Engineer: The target is a bacterial polyketide cyclase: MQIESTILIHAPAASVFALYADVANWTDWDPDVKSASINGAFASGSTGVIVPNGGPKSTVVFNQVVPNRGFHVLCKLPLCRMRFEHELVPAGQATKATHRVVFEGLLAPLFGRLIGAGMRQSQPHALQSLKRVAEERLSAHATPRRTQADGDQPGQPQRR

The starting minibinder is: SEARRAEKRELKREVEETKDRLEAEFREAKKKVVEAKPEGERERIAAEMEESFGRFMRRFMRFAEAAIEERFAQ

Modelled complex:
Amino acid sequence: MQIESTILIHAPAASVFALYADVANWTDWDPDVKSASINGAFASGSTGVIVPNGGPKSTVVFNQVVPNRGFHVLCKLPLCRMRFEHELVPAGQATKATHRVVFEGLLAPLFGRLIGAGMRQSQPHALQSLKRVAEERLSAHATPRRTQADGDQPGQPQRR
Amino acid sequence: SEARRAEKRELKREVEETKDRLEAEFREAKKKVVEAKPEGERERIAAEMEESFGRFMRRFMRFAEAAIEERFAQ
Repeated sequence: MQIESTILIHAPAASVFALYADVANWTDWDPDVKSASINGAFASGSTGVIVPNGGPKSTVVFNQVVPNRGFHVLCKLPLCRMRFEHELVPAGQATKATHRVVFEGLLAPLFGRLIGAGMRQSQPHALQSLKRVAEERLSAHATPRRTQADGDQPGQPQRR
Repeated sequence: SEARRAEKRELKREVEETKDRLEAEFREAKKKVVEAKPEGERERIAAEMEESFGRFMRRFMRFAEAAIEERFAQ
């Protein structure tokens, strides 16, 4: 069983890959992540920890890390493994990003039913967020932005 | 909705059926392993297998129940 979404990001593959490689700051673009860390280099075989929003902390292994092309994350469940695949394909000046989750093992059909529907709903939103952040950072490099230190709205309390 | 509540009940039933199947498979595997051991070791090995399987089943049930509750919490 697998769940897959694709989006076109108007930024070079290297720009998108830099967001993937910055594991400690995945919360900048991935709304499904509460925190993430990696032990050592962003490379195949490295271990890490991901705390998803609404789920338990998970020890993971990074795999198939290919600069500017993609990477995998492997997460173990009871008698089941999830492989989170991230693929980048250049499309002119843009990049086609694909995120895919593959369930493997004896209990893959069960875990696919238990958590797959939620992942189908959340995966496109994570890709849209990745697109937004990658494109905003590219634009910020080309046109320096003024900080919003000064409010221009009078008198009302606002939450940001 | 009634459809959403029915889906939740069905997933809970599937988790319980999976638990029962895993327990049955464990009982058969334990019997074979223990019978292959010297008589003086059988009780210790059976207890170690029960404890290991117990830890696995608790982790499985906690994860599965949490996944169902999060799936249907809104």

Analyst: All structures and outcomes here are computed, not measured in an experiment.

Engineer: What does R71E do in the binder's second helix?

Analyst: It is predicted to diminish binding, so the starting sequence remains the working design. The charge flips from positive to negative, but neither version can be placed reliably on the target, so no contact explains the loss.

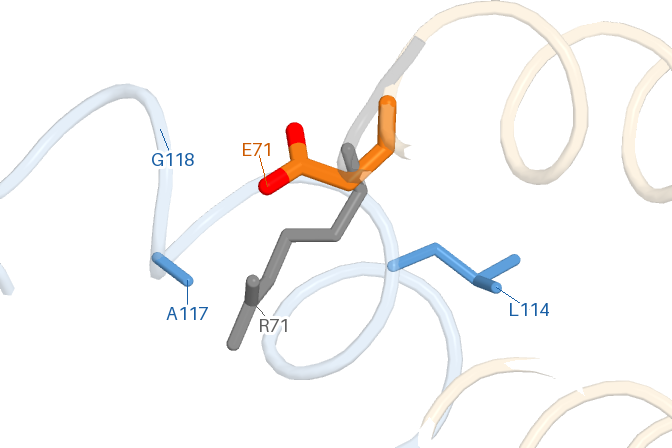
R71E near target Leu114, Ala117 and Gly118, with the old side chain gray, the new one orange and target residues blue. In every panel, a dashed line is a polar contact in that particular model; the discussion ignores those that don't recur across predictions.

Engineer: And E70H, one position earlier?

Analyst: That comes out ahead in the prediction and becomes the working design. With Glu70 the binder's placement is uncertain, whereas His70 rests against target Gly54 and hydrogen-bonds to its backbone. Glycine leaves that loop's backbone accessible, which may suit a flat ring that can donate a hydrogen bond.

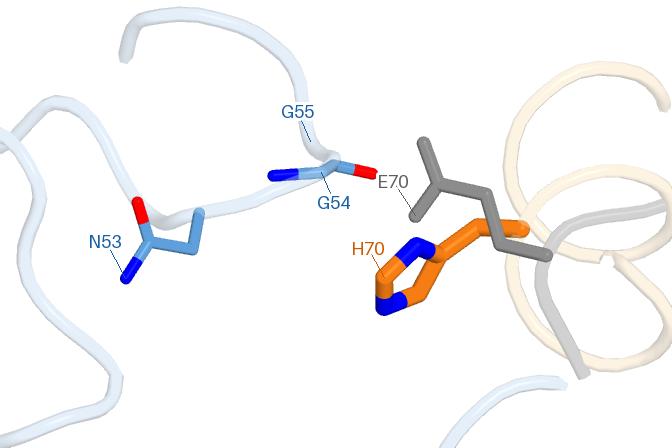
E70H beside target Asn53, Gly54 and Gly55.

Engineer: How does F56Y fare, on the same helix?

Analyst: Predicted affinity decreases sharply, and Phe56 stays. The binder's phenylalanine lies against Pro78 and Leu79 in a target loop, while the tyrosine design has no dependable placement. The added hydroxyl probably lacks a hydrogen-bonding partner on this nonpolar patch.

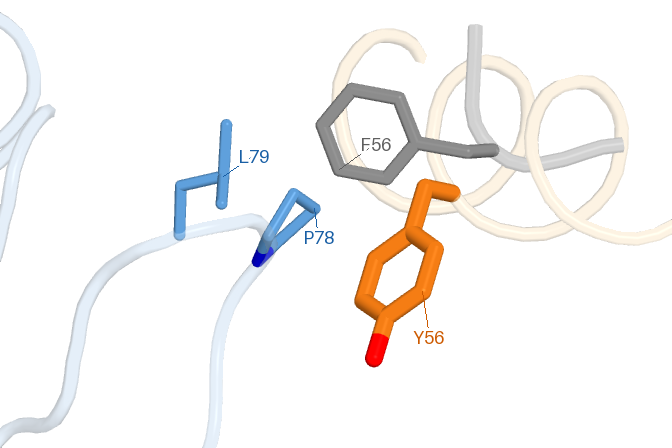
F56Y with target Pro78 and Leu79.

Engineer: What about F60D+A64V, also in the second helix?

Analyst: The pair is computed to be strongly unfavorable and is dropped. Binder Phe60 sits among target Pro78, Leu107, Leu110 and Phe111, and binder Ala64 just grazes target Leu114. After the change, the binder's position is unclear. Putting a charge in that hydrophobic cluster is a likely cause, but the two substitutions cannot be judged separately.

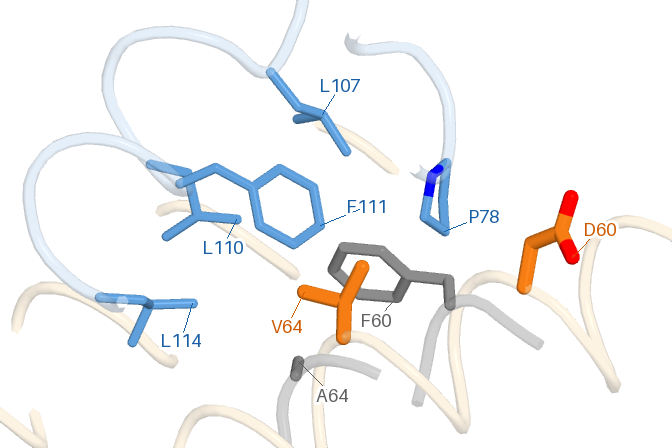
F60D+A64V with target Pro78, Leu107, Leu110, Phe111 and Leu114.

Engineer: What happens with F63V, between those positions?

Analyst: The modelled interaction gets stronger, so Val63 joins the working design. Phe63 contacts target Pro56, Leu77, Pro78 and Phe111. Valine keeps only Pro78 and Phe111, but binder Ala67 now meets target Ile115. The smaller side chain may let the helix settle closer.

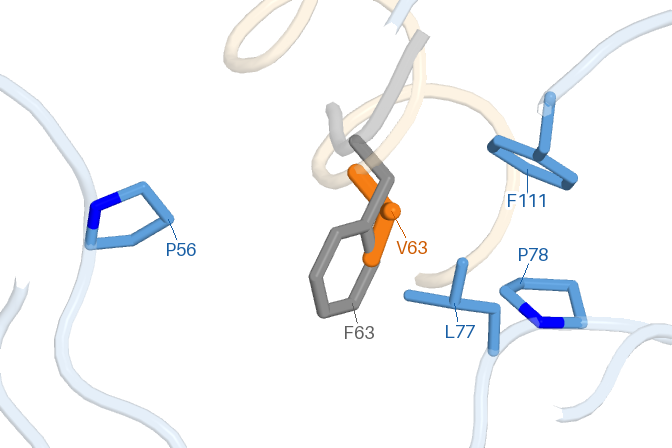
F63V among target Pro56, Leu77, Pro78 and Phe111.

Engineer: And R59W+A66G, along that helix?

Analyst: Together they are predicted to boost binding, and both carry forward. Binder Arg59 touches target Pro78 and hydrogen-bonds to the backbone of target Lys76. Tryptophan gives up that bond and lies against Leu77 and Pro78, plausibly a good surface for a broad ring. Binder position 66 makes no lasting contact either way, though this design alone cannot divide the credit.

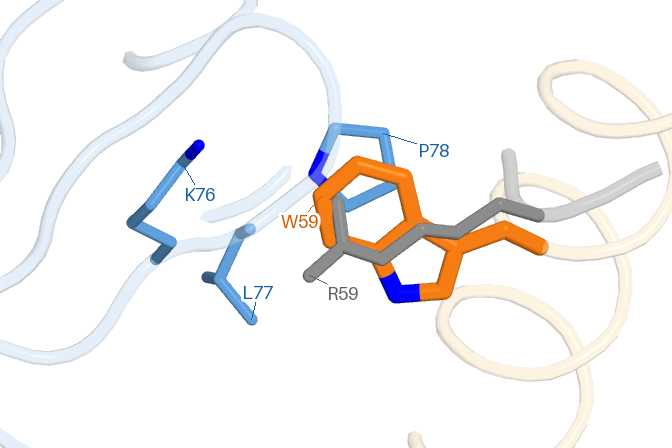
R59W+A66G with target Lys76, Leu77 and Pro78.

Engineer: Returning to binder position 70, what does H70R do?

Analyst: It comes out behind in the prediction, so His70 is kept. Arginine touches target Gly54 and Gly55 but lacks histidine's hydrogen bond to the Gly54 backbone, which suggests that the bond matters more than the wider contact.

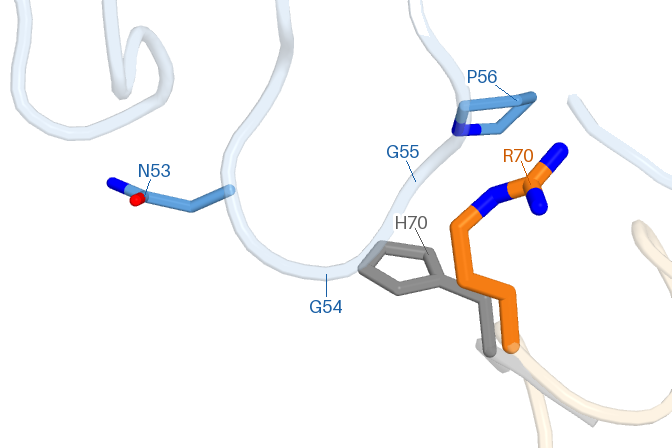
H70R beside target Asn53, Gly54, Gly55 and Pro56.

Engineer: How about A64L in the second helix?

Analyst: The modelled interaction gets much weaker, and Ala64 stays. Alanine only brushes target Phe111 and Leu114, whereas leucine presses on Leu110 and Phe111. Binder Leu22 and Arg71 gain contacts with target Leu79 and Leu114, respectively. However, binder Val15 loses target Leu114, and binder Thr18 and Phe60 lose target Leu110. The extra bulk seems to shift how both helices sit.

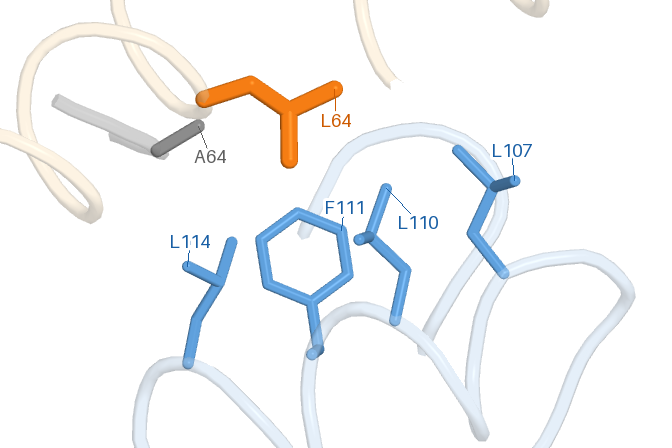
A64L with target Leu107, Leu110, Phe111 and Leu114.

Engineer: What does R71D do?

Analyst: Predicted affinity is essentially unchanged, and the working design keeps Arg71. Arginine hydrogen-bonds to the backbone of target Arg113, while aspartate only skims target Leu114 and Gly118. That bond apparently contributes little.

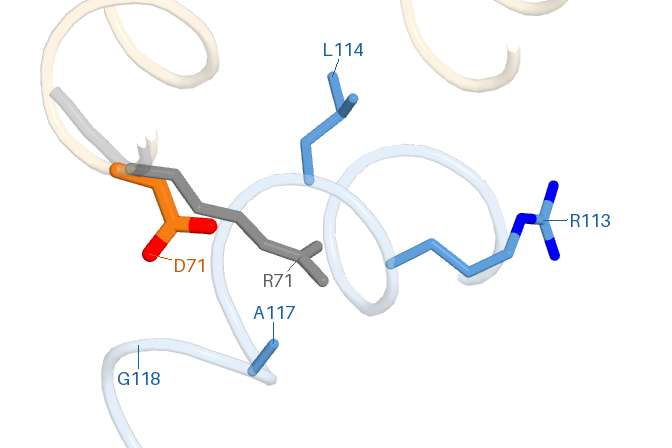
R71D near target Arg113, Leu114, Ala117 and Gly118.

Engineer: And W59R, with binder Gly66 still in place?

Analyst: The reversal is computed to be unfavorable, so Trp59 stays. Arginine restores the backbone bond to target Lys76 and keeps Pro78, but loses Leu77. This isolates tryptophan's benefit, probably from covering more of the loop's nonpolar surface.

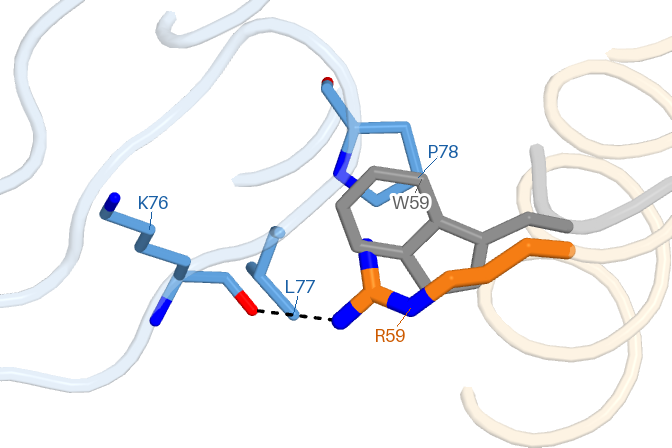
W59R with target Lys76, Leu77 and Pro78.

Engineer: What is the effect of F56I?

Analyst: It is predicted to diminish binding and is not kept. Unlike phenylalanine, isoleucine fails to hold target Pro78 and Leu79. Binder Leu22 picks up Leu79, while binder Thr18 loses target Leu107. Taken with the tyrosine result, this suggests that the position needs both reach and a nonpolar tip.

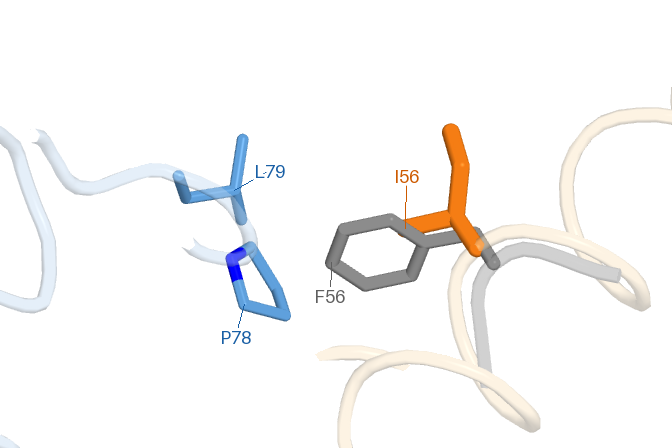
F56I with target Pro78 and Leu79.

Engineer: How does V63W compare?

Analyst: It comes out far behind in the prediction, so Val63 remains. Valine fits against target Pro78 and Phe111, but with tryptophan no reliable complex emerges. Since valine also beats phenylalanine, space here is probably limited.

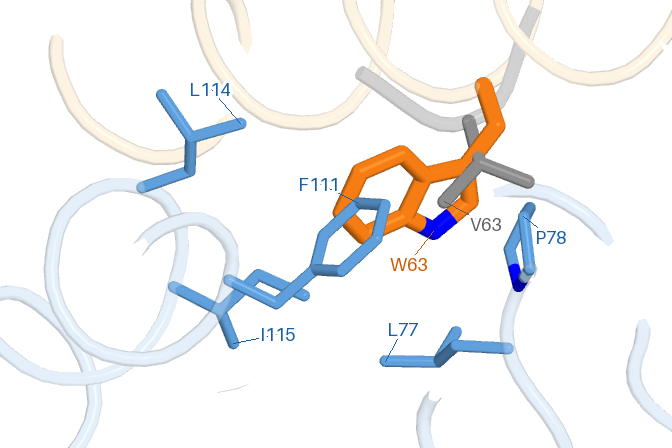
V63W laid onto the earlier design's pose, with target Leu77, Pro78, Phe111, Leu114 and Ile115.

Engineer: What about T18E, in the binder's first helix?

Analyst: Predicted affinity decreases greatly, and Thr18 stays. Both side chains contact target Leu107 and Leu110, so the contacts alone do not explain it. A charge beside those leucines may be costly.

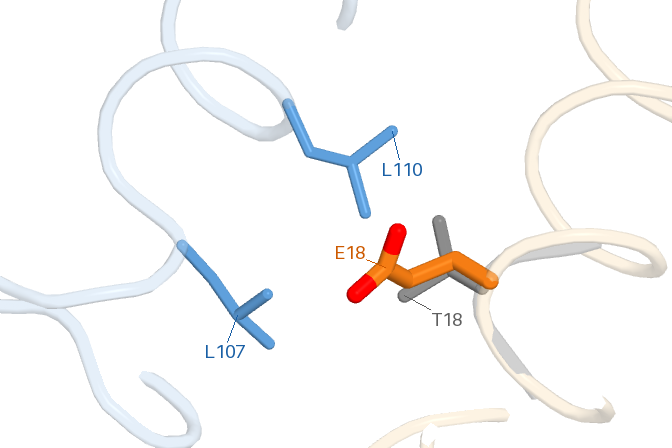
T18E with target Leu107 and Leu110.

Engineer: And K32R, further along that helix?

Analyst: Predicted affinity increases, and Arg32 enters the working design. The positive charge is preserved, and neither residue consistently touches the target, so the contacts leave this gain unexplained.

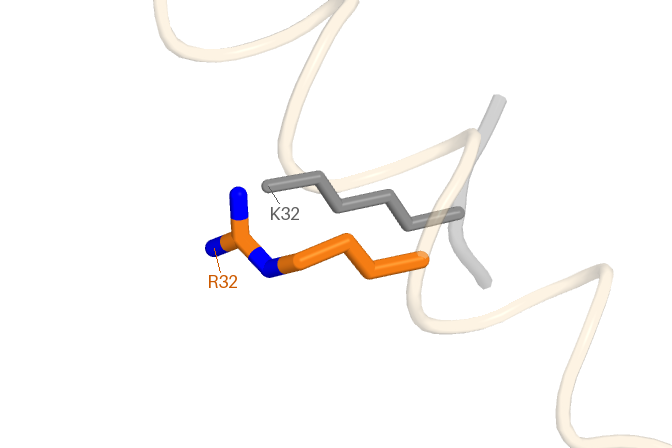
K32R, with no target residue close enough to be drawn.

Engineer: What does T18L do?

Analyst: It is computed to be highly unfavorable and is discarded. Threonine nestles against target Leu107 and Leu110, while the leucine design cannot be placed with confidence. Leucine matches their chemistry but may be too large.

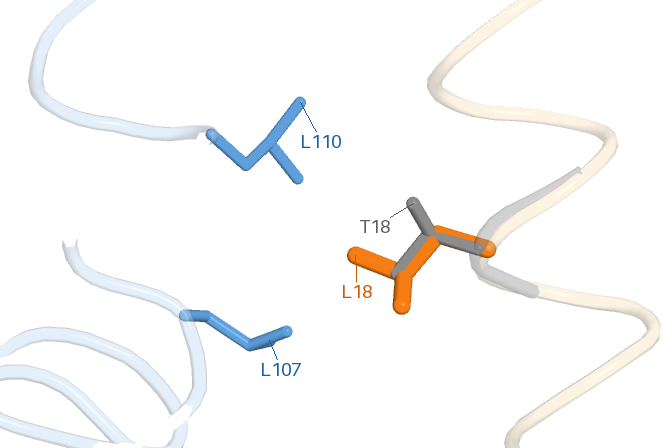
T18L laid onto the earlier design's pose, with target Leu107 and Leu110.

Engineer: And T18N?

Analyst: The modelled interaction gets far weaker, so Thr18 is retained. Asparagine keeps target Leu110 but loses Leu107. Charged, nonpolar and neutral polar replacements all fare badly, suggesting that threonine's compact, branched shape is what fits.

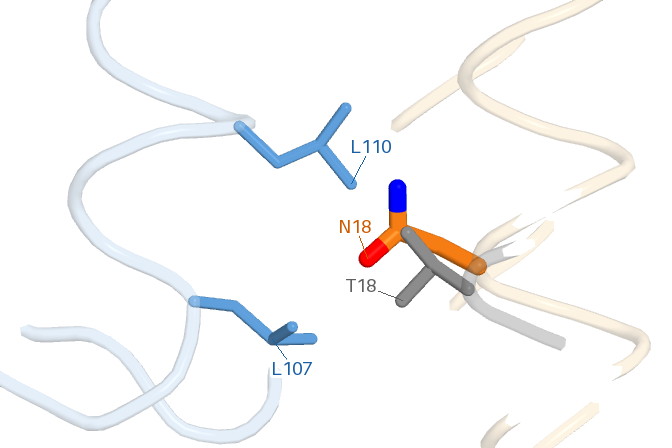
T18N with target Leu107 and Leu110.

Engineer: How about L22Q, a turn along the first helix?

Analyst: It is predicted to diminish binding severely, and Leu22 stays. Leucine only lightly touches target Leu79 and Leu107, yet glutamine leaves the binder's placement uncertain. Such slight contacts hardly explain the loss. Leucine may shield the hydrophobic interface or help hold the binder's helices together.

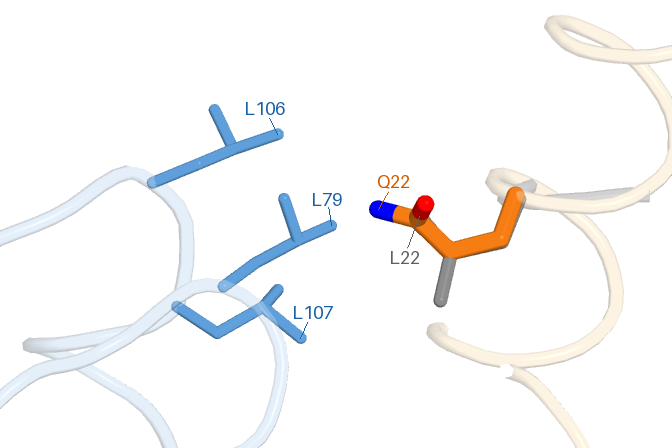
L22Q laid onto the earlier design's pose, with target Leu79, Leu106 and Leu107.

Engineer: Which design is best overall?

Analyst: The one carrying K32R+R59W+F63V+A66G+E70H, which comes out far ahead of the start in the prediction and has a confidently modelled interface: SEARRAEKRELKREVEETKDRLEAEFREAKKRVVEAKPEGERERIAAEMEESFGRFMRWFMRVAEGAIEHRFAQ

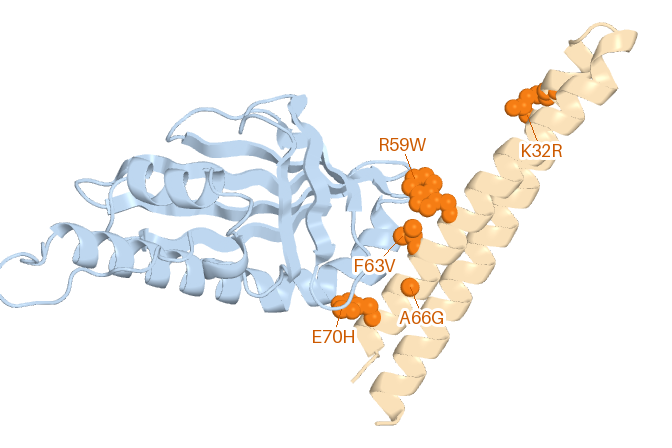
The whole final complex, with the target pale blue, the binder pale orange and side chains that differ from the start as orange spheres.

Engineer: What does this target want from a binder?

Analyst: The predictions favor a closely fitted, mostly nonpolar face. Binder Phe56 and Trp59 lay aromatic rings over the target loop from Leu77 to Leu79, and binder Phe60 bridges target Pro78 to Leu107, Leu110 and Phe111. Beside them, compact binder residues are favored: Val63, Ala64 and Thr18. Binder Leu11, Val15 and Ile68 cover target Leu114, and binder Ala67 meets target Ile115, though no substitution tests these positions.

Among the polar contacts, binder His70 is preferred for bonding to the target's Gly54 backbone. Binder Glu14 forms an untested salt bridge with target Arg113, while the bond from binder Arg71 looks dispensable. Arg32 is favored in the binder for no evident reason.

The predictions argue against bulk at binder positions 63 and 64, larger side chains at 18, and tyrosine or isoleucine at 56. They also disfavor polar glutamine at 22 and, less certainly, a charge at 60.